Client: The target is large ribosomal subunit protein uL29 from Chloroflexota.

Target sequence: MAGNMSEIRRMTDDEIRKAIDDAKRELFNLRFQWSSGQLEDSTRMRKIRKNIARYLTVLRERELAAAVVQEESNAE

Starting antibody Fv: VH: QVQLKESGPGLVAPSQSLSITCTVSGLSLKKFIINWVRQPPGKGLEWLGMIDGKDETTYNSTLKSRLSISKDNSKSQIFLKMNSLQTIDDARYYCVREDPFGDTFDYWGQGTLVTVSA VL: QAVVTQESALTTSPGETVTLTCRSSTGAVTAVNFPNWVQEKPDHLFTGLIGAMGSRAPGVPARFSGSLIGDKAALTITGAQTEDEAIYFCALDYNDRWVFGGGTKLTVL

This is the structural model for those sequences.
Amino acid sequence: MAGNMSEIRRMTDDEIRKAIDDAKRELFNLRFQWSSGQLEDSTRMRKIRKNIARYLTVLRERELAAAVVQEESNAE
Amino acid sequence: QVQLKESGPGLVAPSQSLSITCTVSGLSLKKFIINWVRQPPGKGLEWLGMIDGKDETTYNSTLKSRLSISKDNSKSQIFLKMNSLQTIDDARYYCVREDPFGDTFDYWGQGTLVTVSA
Amino acid sequence: QAVVTQESALTTSPGETVTLTCRSSTGAVTAVNFPNWVQEKPDHLFTGLIGAMGSRAPGVPARFSGSLIGDKAALTITGAQTEDEAIYFCALDYNDRWVFGGGTKLTVL
């Protein structure tokens, strides 16, 4: 999945979590390839981790926004 | 098991070039990213640049015009070259491995002190 | 150029929990900055502690953990020990270019 932020922000939380799981599976396979000597360097693993980081950032933004709404409700 | 050791000139005259060699053991340079970091005396750390397993380099943008990083996989050596040194370049210079699983600066060399002065 | 800011010094006691923070001048620290934590002990002994996504480097004690707290990255030492007295640097990734913070001197009394 291409990981630009505007595309990710259009996804639901469930879609994002699915994408994270898929990226983690790919990362696991690359780590195996790296350990067995098939993978030349770690830059591809770094790219996958950067995509995971973008997904996590969007989930984090939504979590923080929800906490603000809850505090405003409690203050009244 | 993993070791990195820097070897440099110690003292450098102003306006001259610096060459530092990082010799590694217990790892394959084709598989790891190696970073260069320096620490001026009594100050914090400054990232200089890195070289990946495909020999592609990225540099600190303020230093890019003066830096060159290269390596020799067969000798397990990484080289830092910096031109036009001035006293602001006084520092202990480190080569640092980047862990491919967590992007952690996991193994550091002992560092080599470089002093630019008369 | 981004600036990474840390507390200059913190004091704690053995057994206490202490949290060091890492702030970015460009905005909130998120996972895309791959917050890294490095320990410096005398003389110039550097050890990587925490990498991307809170990954703990091999051999690092479990009392060290990395997280995001609000808009900052954080290193938490749960049950500080006297050997944890050190300088702690954070580093943040900005488009494959790292910027280190100024370091936090942790004193354990």
């Amino acid at each position: 999945m291409a990981g630009n932020m505007s595309e990710i922000r259009r996804m639901t939380d469930d879609e994002i979590r699915k994408a994270i799981d898929d990226a983690k599976r790919e990362l696991f396979n690359l780590r195996f390839q790296w350990s067995s000597g098939q993978l030349e360097d770690s830059t591809r693993m770094r790219k996958i981790r950067k995509n995971i980081a973008r997904y996590l950032t969007v989930l984090r933004e939504r979590e923080l926004a929800a906490a603000v709404v809850q505090e405003e409700s409690n203050a009244e | 098991q993993v070791q990195l050791k820097e070897s440099g000139p110690g003292l450098v005259a102003p306006s001259q070039s610096l060459s530092i060699t990082c010799t590694v053991s217990g790892l394959s340079l084709k598989k790891f990213i190696i970073n260069w970091v320096r620490q001026p005396p009594g100050k914090g750390l400054e990232w200089l640049g890195m070289i990946d397993g495909k020999d592609e380099t990225t540099y600190n943008s303020t230093l890019k015009s003066r830096l060159s990083i290269s390596k020799d996989n067969s000798k397990s050596q990484i080289f830092l070259k910096m031109n036009s040194l001035q006293t602001i370049d006084d520092a202990r210079y480190y080569c640092v491995r980047e862990d491919p699983f967590g992007d952690t600066f996991d193994y550091w060399g002992q560092g080599t002190l470089v002093t630019v002065s008369a | 150029q981004a600036v990474v800011t840390q507390e200059s010094a913190l004091t704690t006691s053995p057994g206490e929990t202490v949290t060091l923070t890492c702030r970015s001048s460009t905005g909130a620290v998120t996972a895309v900055n791959f917050p890294n934590w490095v320990q410096e002990k005398p003389d110039h002994l550097f050890t990587g502690l925490i990498g991307a996504m809170g990954s703990r480097a091999p051999g690092v004690p479990a009392r060290f953990s990395g997280s995001l707290i609000g808009d900052k990255a954080a290193l938490t030492i749960t049950g500080a020990q006297t050997e944890d007295e050190a300088i702690y640097f954070c580093a943040l990734d900005y488009n494959d270019r790292w910027v280190f913070g100024g370091g936090t001197k942790l004193t354990v009394l």

Consultant: Every structure and binding effect discussed here is inferred by computation, not observed in an experiment.

Client: The first step is VH Glu98 to Gln, numbering each chain sequentially. What happens?

Consultant: Predicted affinity increases, and this becomes the incumbent, the best design so far, on which the next swap is made. The glutamate forms a salt bridge with target Arg46, whereas the neutral glutamine has no steady contact. VH Ile33 now lies against Arg46, and VH Lys31 loses a hydrogen bond to the backbone of target Trp34. The new packing may compensate, but the contacts don't clearly explain why giving up a salt bridge helps.

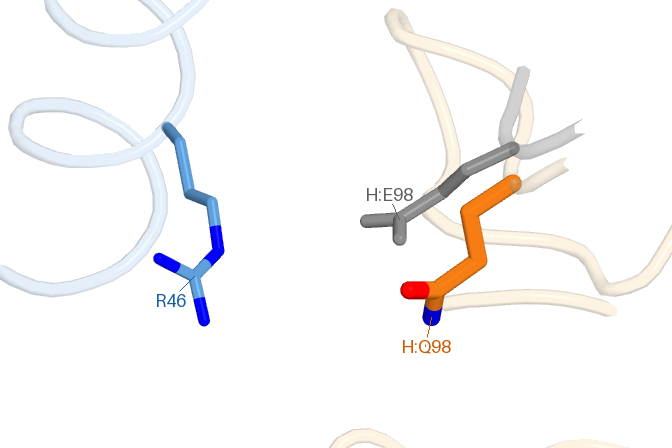
VH Glu98 to Gln beside target Arg46, with the old side chain gray, the new one orange and the target blue. Each close-up shows one of several predicted models, with close polar atoms joined by dashes; the discussion ignores those that don't recur across predictions.

Client: What about VH Pro100 to Gly, in CDR-H3?

Consultant: The design is less likely to bind, by the model, so proline stays. Glycine keeps the backbone hydrogen bond to target Arg49 but has nothing to replace the ring's contact with target Trp34. VH Phe101 also loses touch with target Met45. The missing nonpolar surface is a likely cause, perhaps along with a floppier loop.

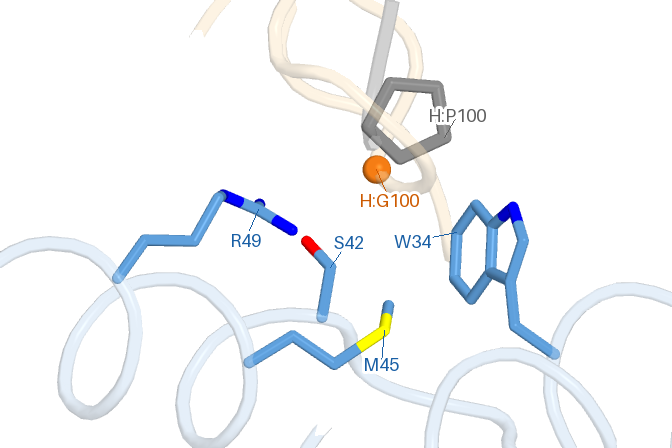
VH Pro100 to Gly, with target Trp34, Ser42, Met45 and Arg49.

Client: And VH Asp103 to Glu together with VL Thr30 to Glu?

Consultant: Predicted affinity decreases, and neither is kept. VH Glu103 preserves the salt bridge to target Arg49, while VL Glu30 trades a hydrogen bond to target Thr57 for a salt bridge to target Arg60. Elsewhere, VH Ile33 comes away from target Arg46, and VH Lys31 from target Glu40 and Ser42. Those losses may outweigh the new charge pair, though neither swap can be blamed alone.

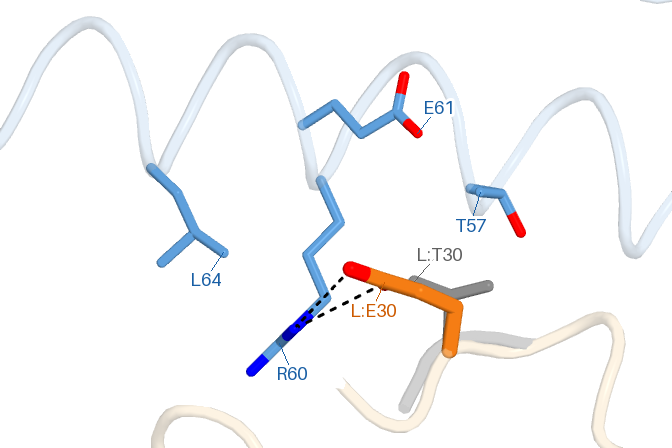
VL Thr30 to Glu, with target Thr57, Arg60, Glu61 and Leu64.

Client: How does VH Phe101 to Tyr fare with VL Thr30 to Asp?

Consultant: Predicted affinity falls sharply, so the incumbent stands. Phenylalanine sits against target Arg31, Trp34 and Met45. Tyrosine reaches target Leu27 and adds a backbone hydrogen bond to target Arg49, but leaves Trp34. VL Asp30 only grazes target Thr57, where threonine both packs and hydrogen bonds. A hydroxyl may suit the nonpolar patch poorly, but either swap could be responsible.

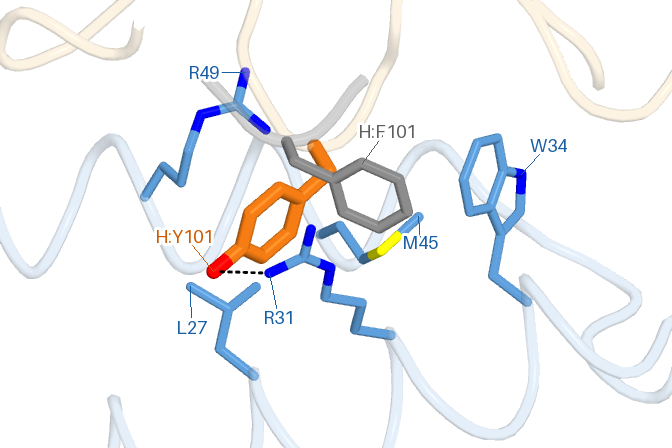
VH Phe101 to Tyr, with target Leu27, Arg31, Trp34, Met45 and Arg49.

Client: Next are VH Lys31 to Tyr and VH Pro100 to Leu.

Consultant: By the model, this pair is more likely to bind, and both join the incumbent. The lysine touches target Trp34 and Glu40. The tyrosine lies against target Trp34, Leu39 and Ser42, keeping the backbone hydrogen bond to Ser42. Leucine retains proline's contact with Trp34 and its backbone bond to target Arg49. An aromatic ring and a larger aliphatic side chain plausibly cover this patch better, although their shares can't be separated.

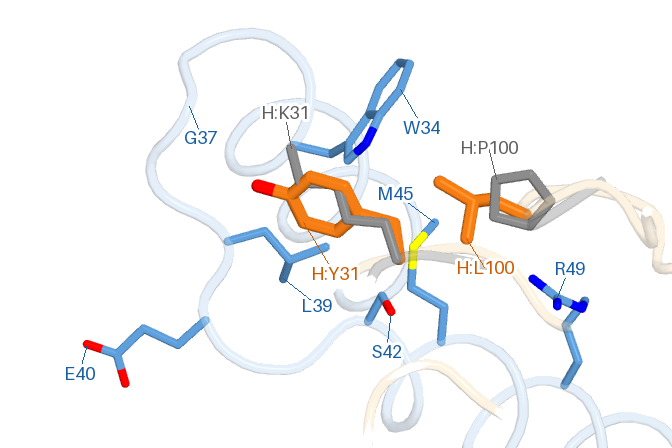
VH Lys31 to Tyr and VH Pro100 to Leu, with target Trp34, Leu39, Glu40, Ser42, Met45 and Arg49.

Client: What comes of VH Phe105 to Leu with VL Met53 to Leu?

Consultant: Predicted affinity rises, and both are carried forward. Neither residue at VH 105 has a steady target contact, so any effect there is presumably indirect. At VL 53, leucine keeps target Ile52 and Ala53 and exchanges target Leu56 for Arg49. VL Val32 gains a backbone hydrogen bond to target Lys50, while the bonds from VH Tyr31 to target Ser42 and VL Thr30 to target Thr57 go. The branched leucine may fit this helix better, but the credit belongs to the pair.

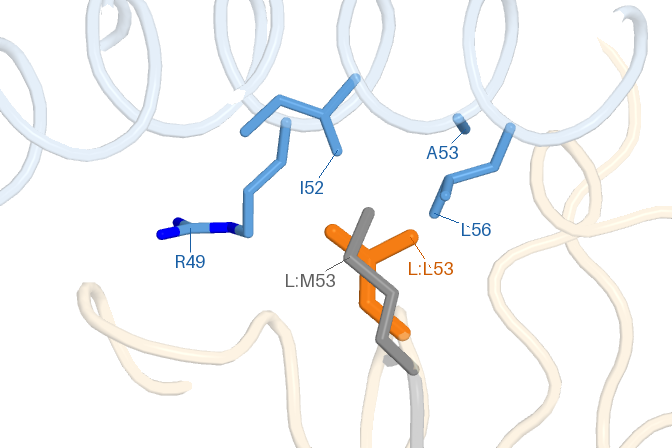
VL Met53 to Leu, with target Arg49, Ile52, Ala53 and Leu56.

Client: And VH Met50 to Tyr plus VL Asp96 to Glu?

Consultant: Predicted affinity is about the same, so the incumbent stays. Tyrosine hydrogen bonds to target Arg46, which methionine hardly reaches. Glutamate keeps aspartate's salt bridge to that arginine but loses the close packing against it. The changes may cancel, or each may matter little.

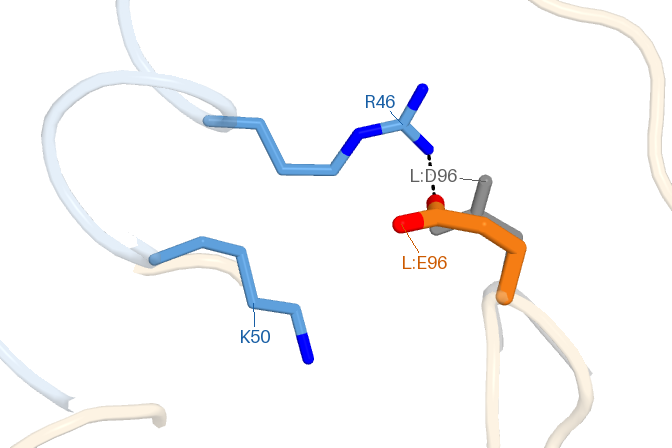
VL Asp96 to Glu, with target Arg46 and Lys50.

Client: The next step combines VH Phe101 to Tyr with VH Gly102 to Thr.

Consultant: The model makes this much less likely to bind, and both are dropped. Tyrosine still touches target Arg31 and Trp34, adding a backbone hydrogen bond to Arg31, but loses target Met45. Threonine, like glycine, only brushes target Arg49. VL Leu53 also parts from target Ile52 and Ala53. Both designs with VH Tyr101 fare badly, which casts suspicion on the hydroxyl, though it comes with another swap each time.

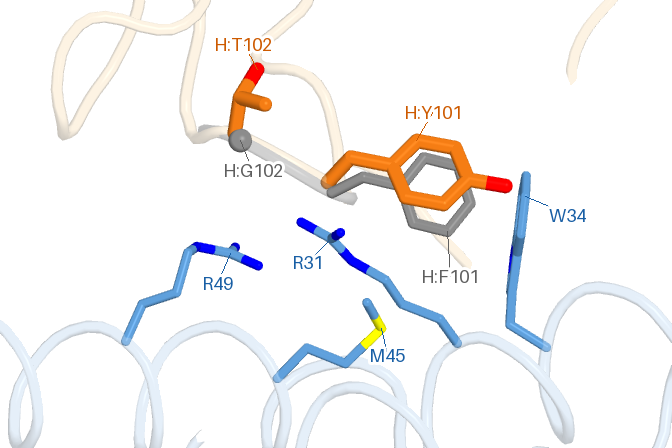
VH Phe101 to Tyr and VH Gly102 to Thr, with target Arg31, Trp34, Met45 and Arg49.

Client: What does VL Ala31 to Ile do alone?

Consultant: It lowers predicted affinity, so alanine remains. Isoleucine keeps the contact with target Ala53 and extends to target Leu56, while across the interface VH Tyr31 loses its hydrogen bond to the backbone of target Leu39. The added bulk may shift how the antibody sits, costing more than the local contact is worth.

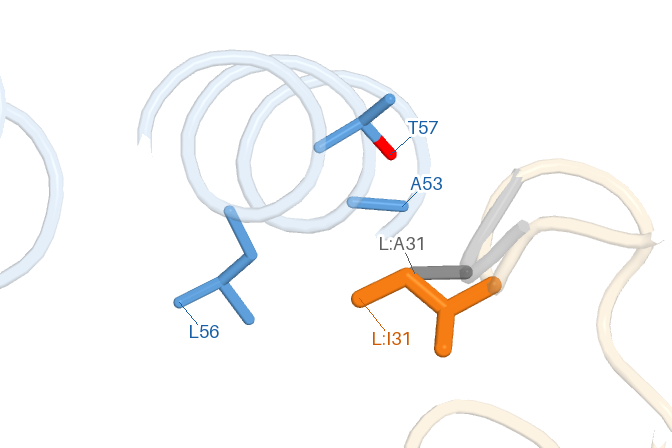
VL Ala31 to Ile, with target Ala53, Leu56 and Thr57.

Client: And VH Gly53 to Ile, in CDR-H2?

Consultant: There is a large decrease in predicted affinity, and glycine is retained. It scarcely meets target Ser42, whereas isoleucine presses against target Ser42 and Thr43. VH Tyr31 then loses both its packing and its hydrogen bond with target Leu39. A bulky side chain here probably disturbs the fit to that target loop, or strains a turn that needs glycine.

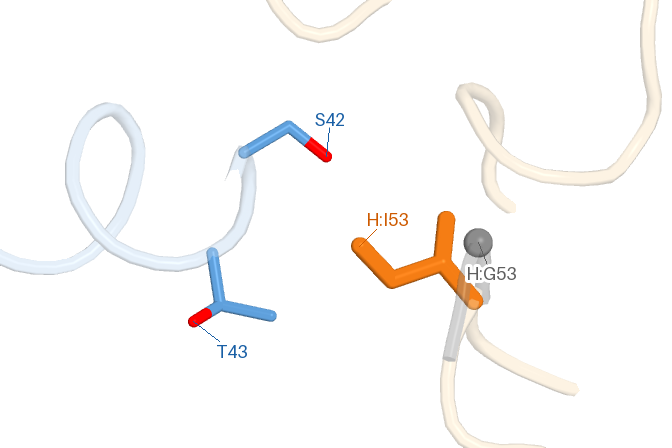
VH Gly53 to Ile, with target Ser42 and Thr43.

Client: How about VH Asp103 to Glu with VL Asp93 to His?

Consultant: Binding is far less likely, by the model, and the incumbent holds. VL Asp93 forms salt bridges with target Arg46 and Lys50, while histidine makes no steady contact. VH Asp103 pairs with target Arg46 and Arg49, but glutamate keeps only Arg49. VL Asp96 picks up Lys50, apparently not enough to compensate. Poorer charge pairing with this basic cluster is the likely cause, and both swaps could contribute.

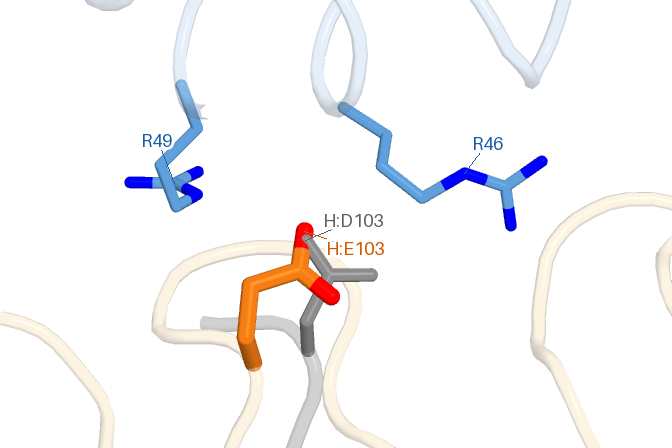
VH Asp103 to Glu, with target Arg46 and Arg49.

Client: What follows from VH Asp103 to Tyr and VL Asp96 to Asn?

Consultant: Predicted affinity drops steeply, and neither is adopted. In the incumbent, both aspartates form salt bridges with target Arg46, and VH Asp103 also with target Arg49. The variant can't be placed reliably on the target, so its contacts are unknown. Removing negative charges that face arginines is a reasonable explanation, but only an inference.

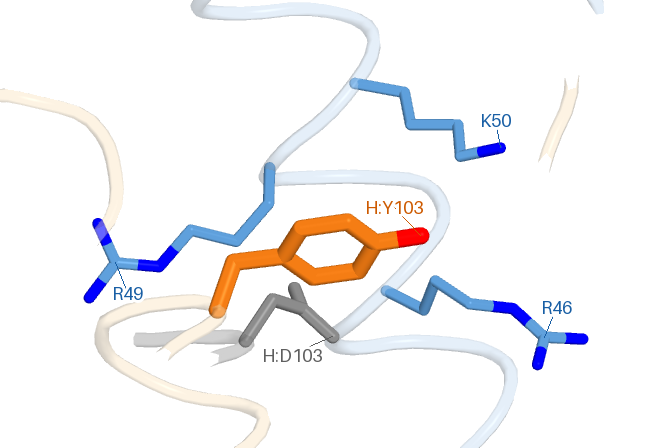
VH Asp103 to Tyr, with target Arg46, Arg49 and Lys50.

Client: Then VH Leu100 to Glu, with VL Leu53 to Met?

Consultant: The design is less likely to bind, by the model, so both leucines stay. Glutamate keeps target Met45 and the backbone bond to target Arg49 but loses target Trp34, as glycine does at this position. Methionine returns to target Leu56 and gives up target Arg49 and Ile52. A charge probably suits the Trp34 patch poorly, though the VL reversion may share the cost.

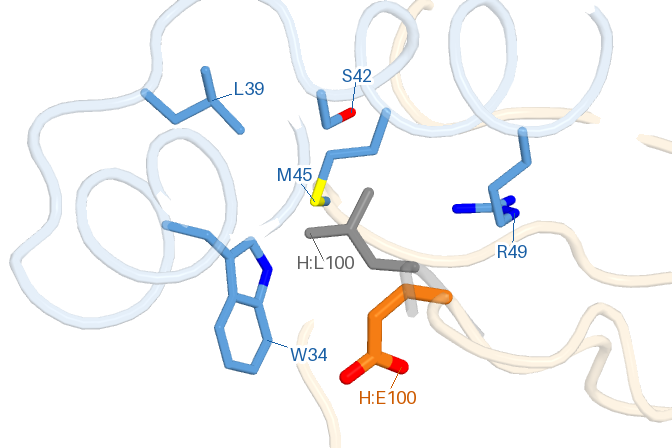
VH Leu100 to Glu, with target Trp34, Leu39, Ser42, Met45 and Arg49.

Client: What about VH Tyr31 to Asp and VH Phe101 to Trp?

Consultant: Predicted affinity is essentially unchanged, and the incumbent stays. Aspartate gives up target Leu39 but hydrogen bonds to target Trp34 and, through its backbone, to target Ser42. Tryptophan keeps phenylalanine's contacts with target Arg31, Trp34 and Arg49 while losing target Met45. The new polar bonds may offset the lost packing.

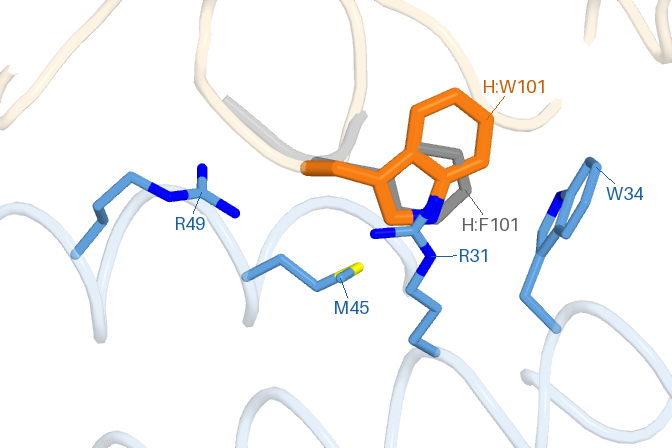
VH Phe101 to Trp, with target Arg31, Trp34, Met45 and Arg49.

Client: And VH Tyr31 to His with VH Gln98 to Asn?

Consultant: This step decreases predicted affinity and is set aside. Histidine stays against target Trp34 but exchanges target Leu39 for hydrogen bonds to target Ser42. Asparagine, like glutamine, only skims target Arg46. VL Val32 also loses its backbone bond to target Lys50. Losing Leu39 is unlikely to be the whole reason, since the previous step loses it at no net cost, so the contacts leave this partly unexplained.

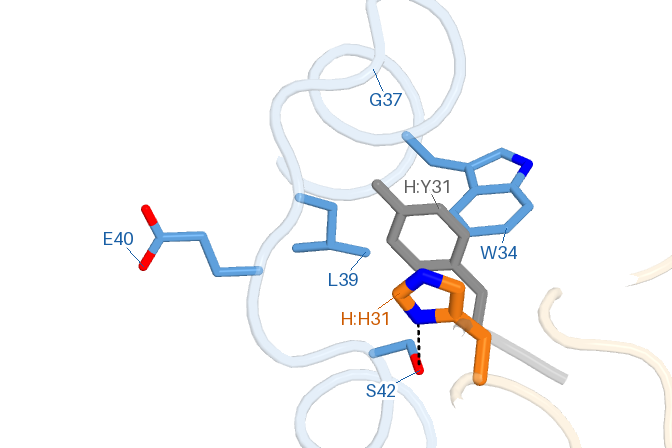
VH Tyr31 to His, with target Trp34, Gly37, Leu39, Glu40 and Ser42.

Client: How do VH Leu100 to Ile and VH Gly102 to Asn fare?

Consultant: The model finds the design about as likely to bind, so nothing is carried forward. Isoleucine keeps leucine's contacts with target Trp34, Met45 and Arg49 and adds target Ser42. Asparagine has as little contact with Arg49 as glycine does. This fits the idea that VH 100 needs a nonpolar side chain reaching Trp34, with some freedom of shape.

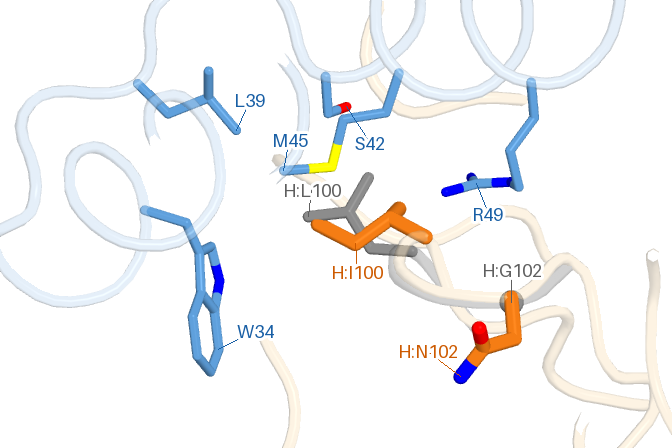
VH Leu100 to Ile and VH Gly102 to Asn, with target Trp34, Leu39, Ser42, Met45 and Arg49.

Client: What does VH Gly102 to Pro do?

Consultant: Predicted affinity decreases greatly, and glycine stays. Proline rests against target Arg49, which glycine only grazes, but neighboring VH Phe101 loses its backbone hydrogen bond to that arginine. Proline restricts the backbone and lacks an amide hydrogen, so it may distort the loop in a way that asparagine does not.

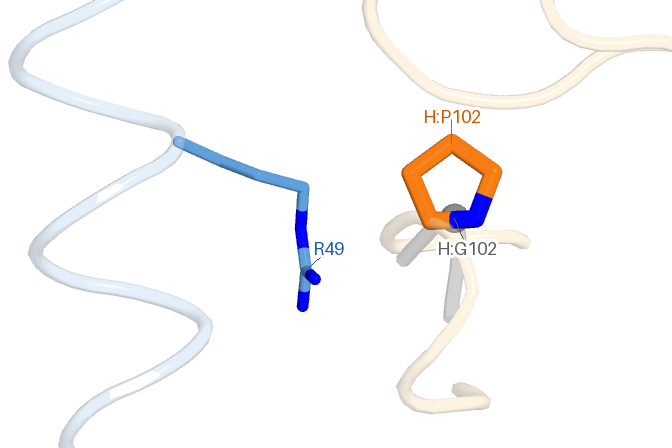
VH Gly102 to Pro, with target Arg49.

Client: Which design is best overall?

Consultant: The incumbent, carrying VH Lys31 to Tyr, VH Glu98 to Gln, VH Pro100 to Leu, VH Phe105 to Leu and VL Met53 to Leu. Its predicted affinity is far above that of the start, and its interface is modelled with confidence.

Final sequence: VH: QVQLKESGPGLVAPSQSLSITCTVSGLSLKYFIINWVRQPPGKGLEWLGMIDGKDETTYNSTLKSRLSISKDNSKSQIFLKMNSLQTIDDARYYCVRQDLFGDTLDYWGQGTLVTVSA VL: QAVVTQESALTTSPGETVTLTCRSSTGAVTAVNFPNWVQEKPDHLFTGLIGALGSRAPGVPARFSGSLIGDKAALTITGAQTEDEAIYFCALDYNDRWVFGGGTKLTVL

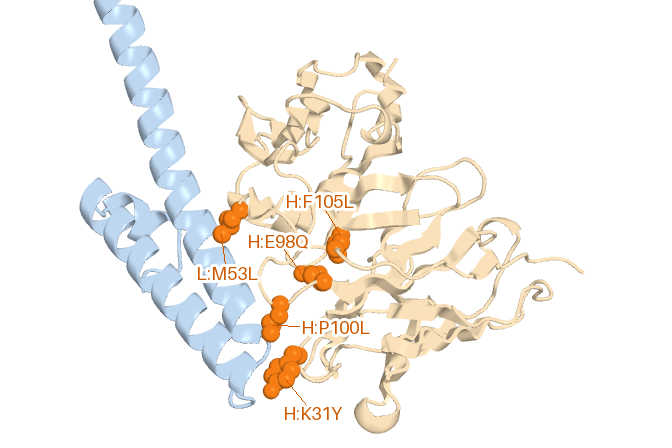
The final complex, with the target pale blue, the binder pale orange and the side chains that differ from the start as orange spheres.

Client: So what does this target want from a binder?

Consultant: The predictions favor acidic side chains facing target Arg46, Arg49 and Lys50, supplied by VH Asp103, VL Asp93 and VL Asp96. Glutamate appears tolerable at VL 96, but both designs with it at VH 103 lose ground. Not every acid helps, since VH 98 does better as glutamine.

They also favor nonpolar cover around target Trp34 and Met45: leucine or isoleucine at VH 100 and phenylalanine at VH 101, with VH Tyr31 reaching target Leu39. VH Trp101 paired with VH Asp31 does about as well. Along the target helix near Ala53, they favor a small residue at VL 31, and the best design has VL Leu53 and VL Thr30, though neither is tested alone.

They argue against removing the central aspartates' charge, against glycine or glutamate at VH 100, proline at VH 102 and probably tyrosine at VH 101. Isoleucine is disfavored at VH 53 and VL 31, where it adds local contact yet lowers predicted affinity.